Designing a minibinder against human Gypsy retrotransposon integrase-like protein 1

The target was the integrase catalytic domain of human Gypsy retrotransposon integrase-like protein 1.

Target sequence: KVENPWSLVTVDLMGPFHTSNRSHVYAIIMTDLFTKWIVILPLCDVSASEVSKAIINIFFLYGPPQKIIMDQRDEFIQQINIELYRLFGIKQIVISHTSGTVNPTESTPNTIKAFLSKHCADHPNNWDDHLSAVSFAFNVTHLEPTKNTPYFQMFSRN

Starting binder: SKLEEILDKVDEILIKYLGELGLKKVEEGPNYSEVVKIYRKAKKEMTDEEKNVFRELVKVLREEFN

Predicted complex (target, then binder):
Amino acid sequence: KVENPWSLVTVDLMGPFHTSNRSHVYAIIMTDLFTKWIVILPLCDVSASEVSKAIINIFFLYGPPQKIIMDQRDEFIQQINIELYRLFGIKQIVISHTSGTVNPTESTPNTIKAFLSKHCADHPNNWDDHLSAVSFAFNVTHLEPTKNTPYFQMFSRN
Amino acid sequence: SKLEEILDKVDEILIKYLGELGLKKVEEGPNYSEVVKIYRKAKKEMTDEEKNVFRELVKVLREEFN
């Protein structure tokens, strides 16, 4: 099912957090299920304009994916971006909580959510200072096992 | 704190290897493949000590927040 990098991407919302000095309250995380590549962007709010701008910027950098997966509980992200997905020809996939088979290998977003929650409690005005450092470290580390992680092999074979 | 020191070191390395090189290719809109090539080139130029900082950050985050 996942055959090419940046073809099947998950989107998850983090927050709300304390409003940072840069006016950020949320963050989105996008993960390529094939390579485990991670993109994290902070958001000032979850308005259609703000979310669409963030996603468009990601698409300009990486290209649009073929399919976007989101949890059923993140319906507002789904609703905000229907027009964007239509414009780029992206298929939206909503998954149920009762099945983890599509996303059992994606513990990294949960790790990042937990870190940001704790970090924001300790540093409420600048929790968003290290988002690029976190994604960079995971992305560089993920490049080391380029071929044969057990999770990549299991997931890529549907 | 130790985690804060690691995060600061990763920020410094990120800027050193990706700060200005990545920005100049944005005008034509690189695709995923081009971004990965930039990261691989940067990783190839890094010292073993610098690479270990990233592994340490990932390890700490997974151990403390997983």
């Amino acid at each position: 099912k996942v055959e090419n990098p940046w073809s099947l991407v998950t989107v998850d919302l983090m927050g709300p957090f304390h409003t940072s000095n840069r006016s950020h309250v949320y963050a989105i995380i996008m993960t390529d299920l094939f390579t485990k590549w991670i993109v994290i962007l902070p958001l000032c709010d979850v308005s259609a304009s703000e979310v669409s701008k963030a996603i468009i910027n990601i698409f300009f950098l990486y290209g649009p994916p073929q399919k976007i997966i989101m949890d059923q509980r993140d319906e507002f992200i789904q609703q905000i971006n229907i027009e964007l997905y239509r414009l780029f020809g992206i298929k939206q996939i909503v998954i149920s909580h009762t099945s983890g088979t599509v996303n059992p290998t994606e513990s990294t977003p949960n790790t990042i959510k937990a870190f940001l929650s704790k970090h924001c409690a300790d540093h409420p005005n600048n929790w968003d200072d290290h988002l690029s450092a976190v994604s960079f470290a995971f992305n560089v580390t993920h490049l080391e096992p380029t071929k044969n992680t057990p999770y990549f092999q299991m997931f890529s074979r549907n | 704190s130790k985690l804060e020191e690691i995060l600061d070191k990763v920020d410094e390395i990120l800027i050193k290897y990706l700060g200005e090189l990545g920005l100049k290719k944005v005008e034509e809109g690189p695709n995923y493949s081009e971004v990965v090539k930039i990261y691989r080139k940067a990783k190839k130029e890094m010292t073993d000590e610098e690479k270990n900082v990233f592994r340490e950050l990932v390890k700490v985050l997974r151990e403390e927040f997983n």

All structures and outcomes described here were computed, so they are plausible predictions that no measurement has confirmed.

1. The first candidate changed binder Arg55 to Tyr, in helix 4, where the arginine only grazed target Thr141. After this replacement, the binder likely bound about as before. The pose shifted, but tyrosine also just brushed Thr141, suggesting that the ring added little. The starting design was retained.

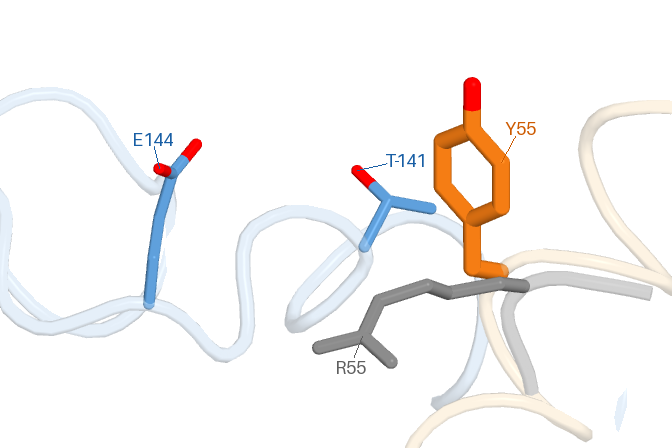
Binder Arg55 to Tyr near target Thr141 and Glu144, with the old side chain gray, the new one orange and target residues blue. Dashes in these pictures mark polar contacts in a single prediction; the text counts only contacts that most of the models share.

2. Binder Leu7, which rested against target Phe115 and His130 from helix 1, became Thr. With threonine in place, engagement was predicted to be preserved. The smaller side chain kept His130 but lost Phe115 as the binder moved, so that contact seemed dispensable in this setting. Leu7 stayed.

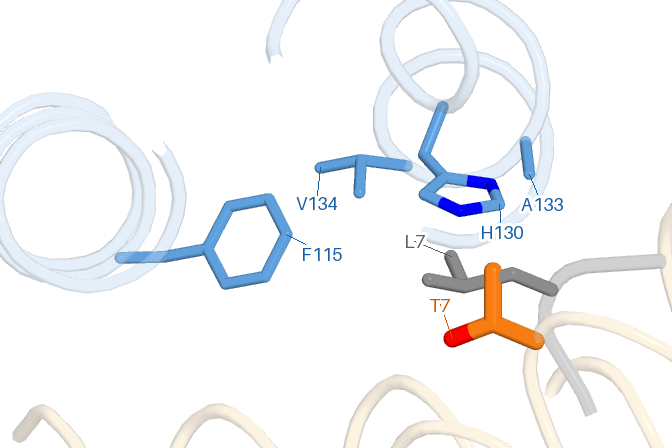
Binder Leu7 to Thr, with target Phe115, His130, Ala133 and Val134.

3. Two replacements came together in a binder loop: Pro30 to Met and Asn31 to Pro. The proline had leaned on target Leu61, while the asparagine skimmed target Leu61 and Tyr62. Under the pair, predicted affinity went up, making this the best design so far. Neither new residue held a steady contact, but the binder resettled and its Glu27 gained a backbone hydrogen bond to target Ser132. Moving the rigid proline may have reshaped the loop, though neither replacement could be credited alone.

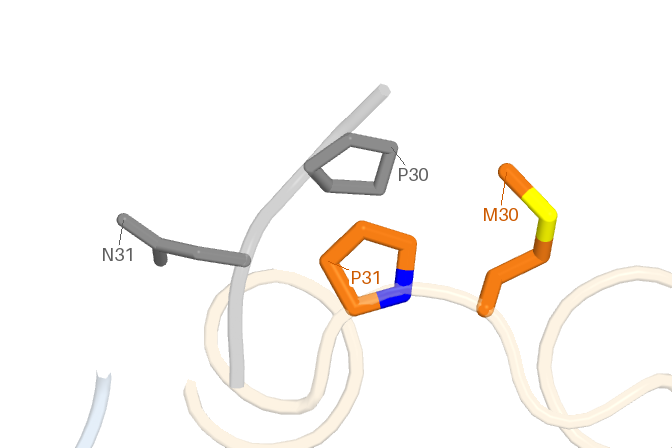
Binder Pro30 to Met and Asn31 to Pro, with the old binder overlaid on the new pose and no target residue near enough to draw.

4. Next came binder Leu14 to Ile, at a helix 1 position touching target Ala133 and Phe136. What this produced was tighter predicted binding, and it was carried forward. Isoleucine kept both partners, while binder Leu18 reached Phe136 and binder Glu27 rearranged against target Ser132, losing a salt bridge to target Arg22. The different branching may have adjusted the surrounding packing.

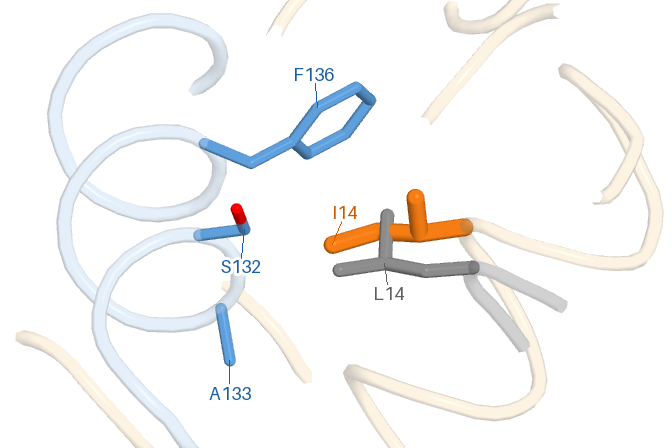
Binder Leu14 to Ile, with target Ser132, Ala133 and Phe136.

5. Binder Tyr39, in helix 3, became Asn. Its ring had lain against target Trp37, Phe136, Asn139 and Val140. After the change, the binder likely bound far more loosely, so Tyr39 stayed. The binder could no longer be placed reliably on the target. A short polar side chain probably could not replace a broad ring on this largely hydrophobic patch.

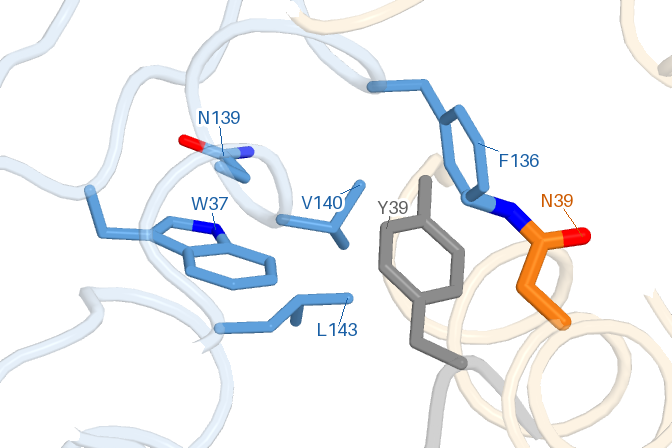
Binder Tyr39 to Asn, with target Trp37, Phe136, Asn139, Val140 and Leu143.

6. This candidate changed binder Lys59 to Met, at a helix 4 position with no lasting target contact. With methionine there, engagement was expected to be impaired, and the replacement was dropped. Methionine found no steady partner either, and the mixed gains and losses elsewhere did not explain the result.

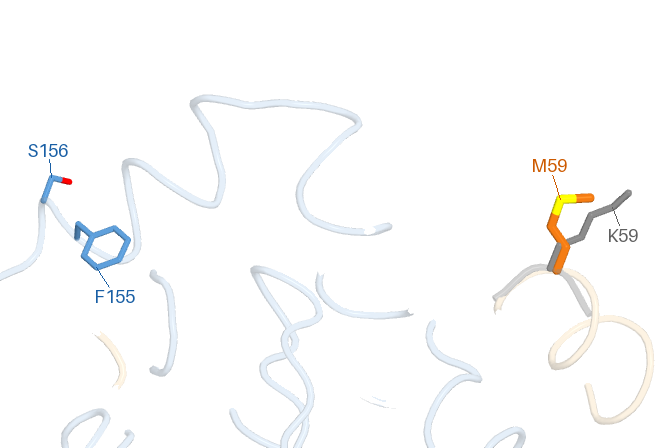
Binder Lys59 to Met, with target Phe155 and Ser156.

7. The binder took on Ile14 to Leu, Val36 to Leu and Lys43 to Trp. Ile14 had touched target Ala133 and Phe136. In helix 3, Val36 had met target Trp37, and Lys43 had lain against target Val140, hydrogen bonding to its backbone. Under these replacements, modelled affinity rose, and the candidate became the best design so far. On the target, Ser132 now also met binder Leu14, and Leu143 met binder Leu36. Trp43 spread over target Phe136, Val140 and Glu144, with a hydrogen bond to the glutamate. Fuller coverage of the hydrophobic surface plausibly helped, but the individual contributions were not separated.

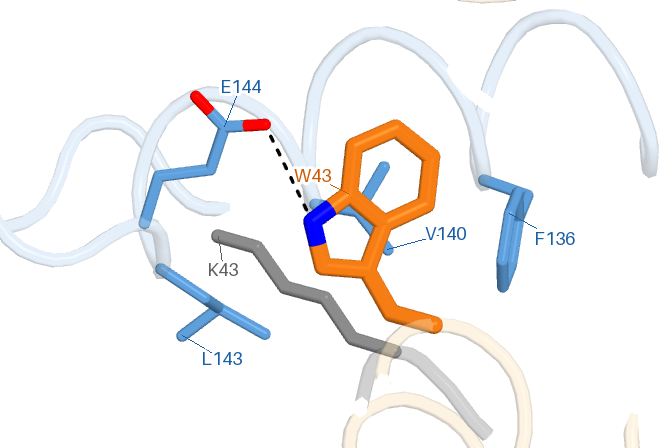
Binder Lys43 to Trp, with target Phe136, Val140, Leu143 and Glu144.

8. Binder Met30 to Pro was paired with Arg55 to Leu. The methionine had lightly touched target Leu61 and Tyr62, and the arginine by now formed a salt bridge with target Glu144. The pair produced much weaker predicted binding and was discarded. Pro30 grazed target Phe60 and Leu61, while Leu55 settled against target Pro145. The cost may have come from consecutive prolines stiffening the loop, perhaps compounded by the lost charge pair.

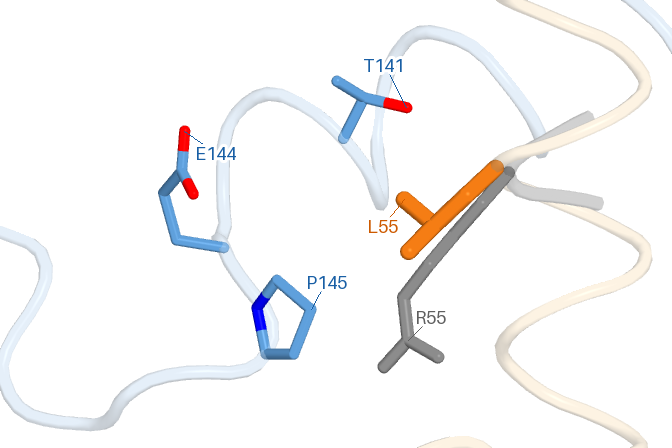
Binder Arg55 to Leu, with target Thr141, Glu144 and Pro145.

9. This candidate combined binder Val10 to Ala, Val35 to Ile and Arg55 to Tyr. The old residues had contacted target Ala133, Trp37 and Glu144, respectively. After all three, the binder likely bound much as before, and none was kept. Ala10 scarcely reached Ala133, Ile35 added target Tyr62, and Tyr55 lay against target Thr141 and Glu144. New packing may have offset the losses, and the salt bridge appeared not to be essential.

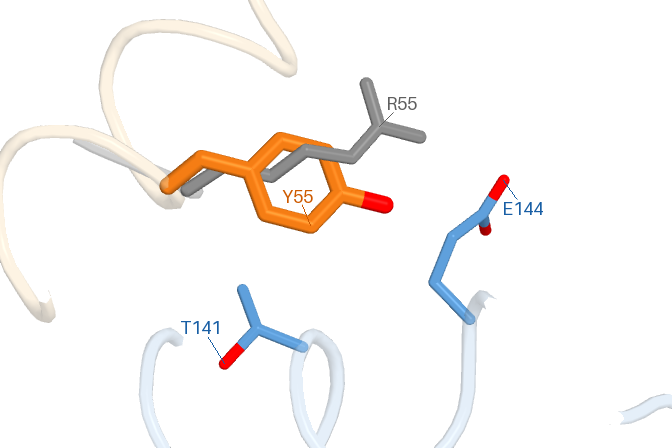
Binder Arg55 to Tyr, with target Thr141 and Glu144.

10. Binder Trp43 to Lys, Arg55 to Asp and Phe65 to Val came together. On the target, the tryptophan had covered Phe136, Val140 and Glu144, the arginine had paired with Glu144, and the phenylalanine had touched Thr111, Ala114, Phe115 and Lys118. With these replacements, engagement was predicted to be severely impaired, and they were set aside. Lys43 made a salt bridge to Glu144 but missed Phe136, Asp55 only brushed target Thr141, and Val65 lost Phe115 and Lys118. Removing both rings probably cost packing, and aspartate may have been unwelcome near the glutamate.

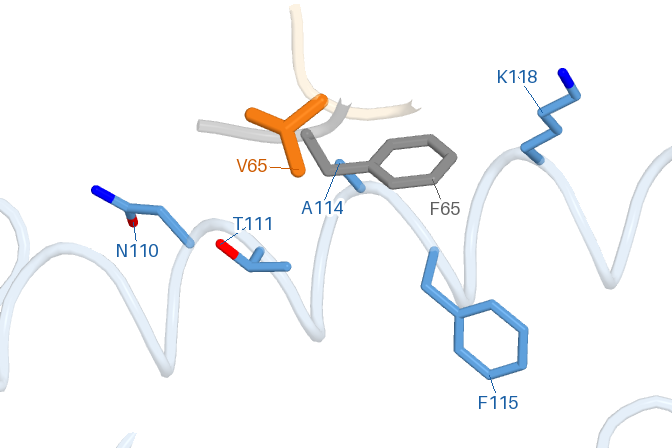
Binder Phe65 to Val, with target Asn110, Thr111, Ala114, Phe115 and Lys118.

11. Binder Met30 to Pro was combined with Asn66 to Asp, at the chain's end. Both old residues had only glancing contacts, Met30 with target Leu61 and Tyr62, and Asn66 with target Glu106 and Thr111. Under this pair, computed affinity went down, so neither was adopted. Asp66 hydrogen bonded to Thr111 and Pro30 skimmed target Asn57, but the pose moved and binder helix 1 lost contacts. Consecutive prolines were again a possible cause, though not an isolated one.

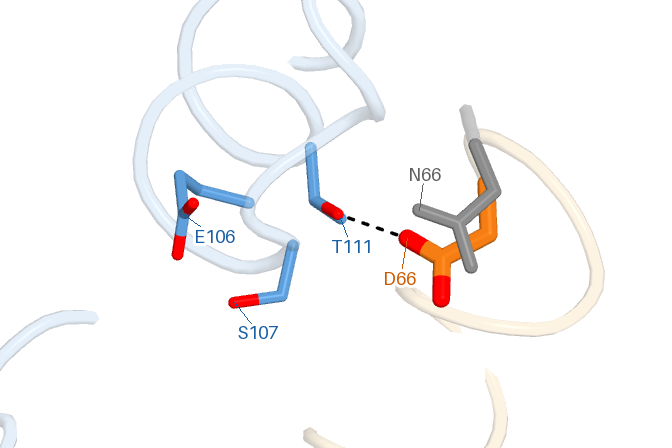
Binder Asn66 to Asp, with target Glu106, Ser107 and Thr111.

12. Binder Met30, at the fringe of target Leu61 and Tyr62, became Thr. What this produced was essentially unaltered predicted binding, and Met30 stayed. The pose shifted, and threonine had no stable partner, suggesting that the loop did not depend on methionine itself.

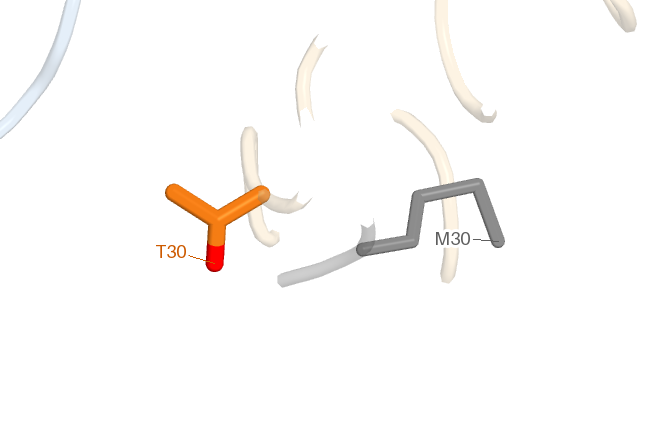
Binder Met30 to Thr, with the old binder overlaid on the new pose and no target residue near enough to draw.

13. Binder Lys59, still without a steady target contact, became Val. After this replacement, the binder likely bound about as well as the best design so far, which was retained. Valine also stayed clear of the target. The lysine's charge therefore seemed unnecessary, and the earlier result with methionine remained unexplained.

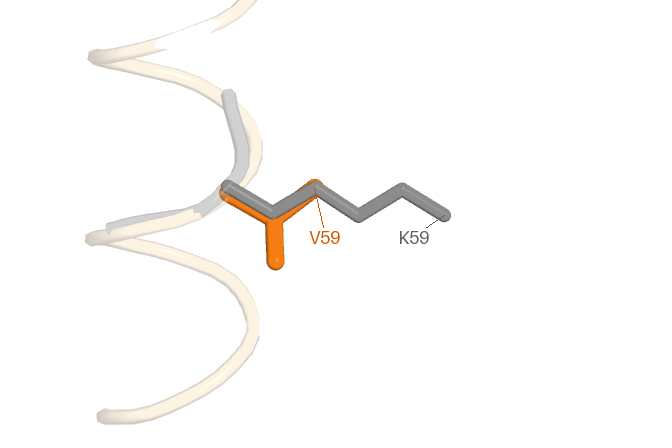
Binder Lys59 to Val, with no target residue near enough to draw.

14. Binder Phe65 to Val was tried alone, removing the helix 4 ring that met target Thr111, Ala114, Phe115 and Lys118. With valine there, engagement was expected to be impaired, so Phe65 stayed. Valine reached only Thr111 and was probably too short to span the patch. The predicted loss was smaller than in candidate 10, implying that the other replacements there had also contributed.

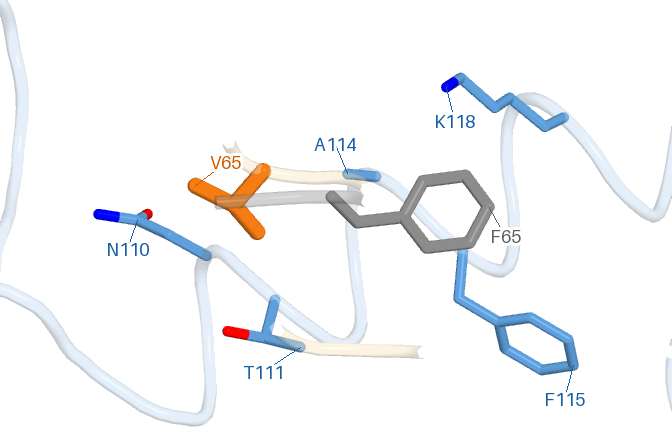
Binder Phe65 to Val, with target Asn110, Thr111, Ala114, Phe115 and Lys118.

15. This candidate joined binder Leu7 to Trp, Trp43 to Phe and Asn66 to Tyr. Leu7 had touched target Phe115 and His130, Trp43 had covered target Phe136, Val140 and Glu144, and Asn66 had grazed target Glu106 and Thr111. Together they produced far weaker predicted binding and were not kept. Trp7 met target Phe115 and Val134, Phe43 added target Leu143 but lost the hydrogen bond to Glu144, and Tyr66 hydrogen bonded to target Asn110 and Thr111. The pose shifted, and binder Leu3 and Glu4 lost contacts. Bulky Trp7 may have displaced helix 1, though no single replacement could be blamed.

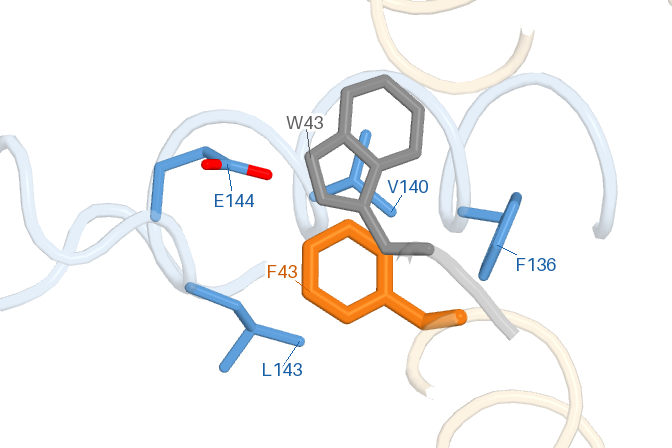
Binder Trp43 to Phe, with target Phe136, Val140, Leu143 and Glu144.

The best design overall was candidate 7, with a confidently modelled interface and far better predicted binding than the start. It carried Pro30 to Met, Asn31 to Pro, Val36 to Leu and Lys43 to Trp, with position 14 back at leucine.

Final binder: SKLEEILDKVDEILIKYLGELGLKKVEEGMPYSEVLKIYRKAWKEMTDEEKNVFRELVKVLREEFN

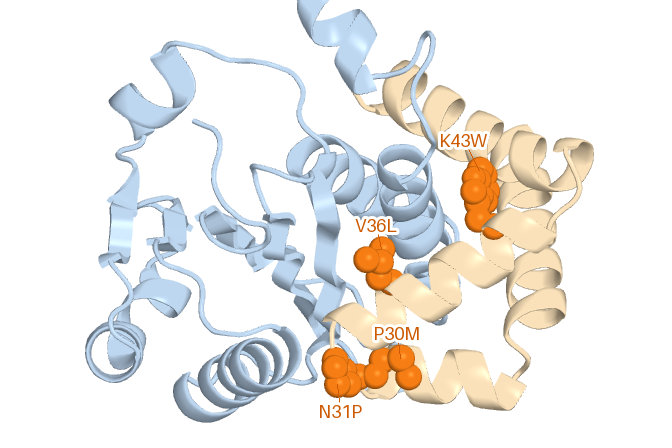
The final complex, with the target pale blue, the binder pale orange and side chains that differ from the start as orange spheres.

The predictions favored broad hydrophobic coverage of target Trp37, Phe136 and Val140, supplied by binder rings at Tyr39, Trp43 and Phe54, with aliphatic side chains at positions 14 and 36. Around target Phe115, they favored another large ring at binder position 65, accompanied by binder Leu3, Leu7 and Leu61. Single replacements supported Tyr39 and Phe65 most directly. Polar contacts completed the modelled interface: binder Glu4, Asp11 and Glu27 hydrogen bonded to target His123, His130 and Ser132, while binder Trp43 and Arg55 engaged target Glu144.

In the binder loop, the predictions favored Met or Thr at position 30 ahead of Pro31, and position 55 accepted Arg or Tyr. They argued against shrinking the rings at binder positions 39 and 65. Less certainly, because these came in combinations, they also argued against consecutive prolines at 30 and 31, a bulky ring at 7, Leu or Asp at 55, and giving up Trp43.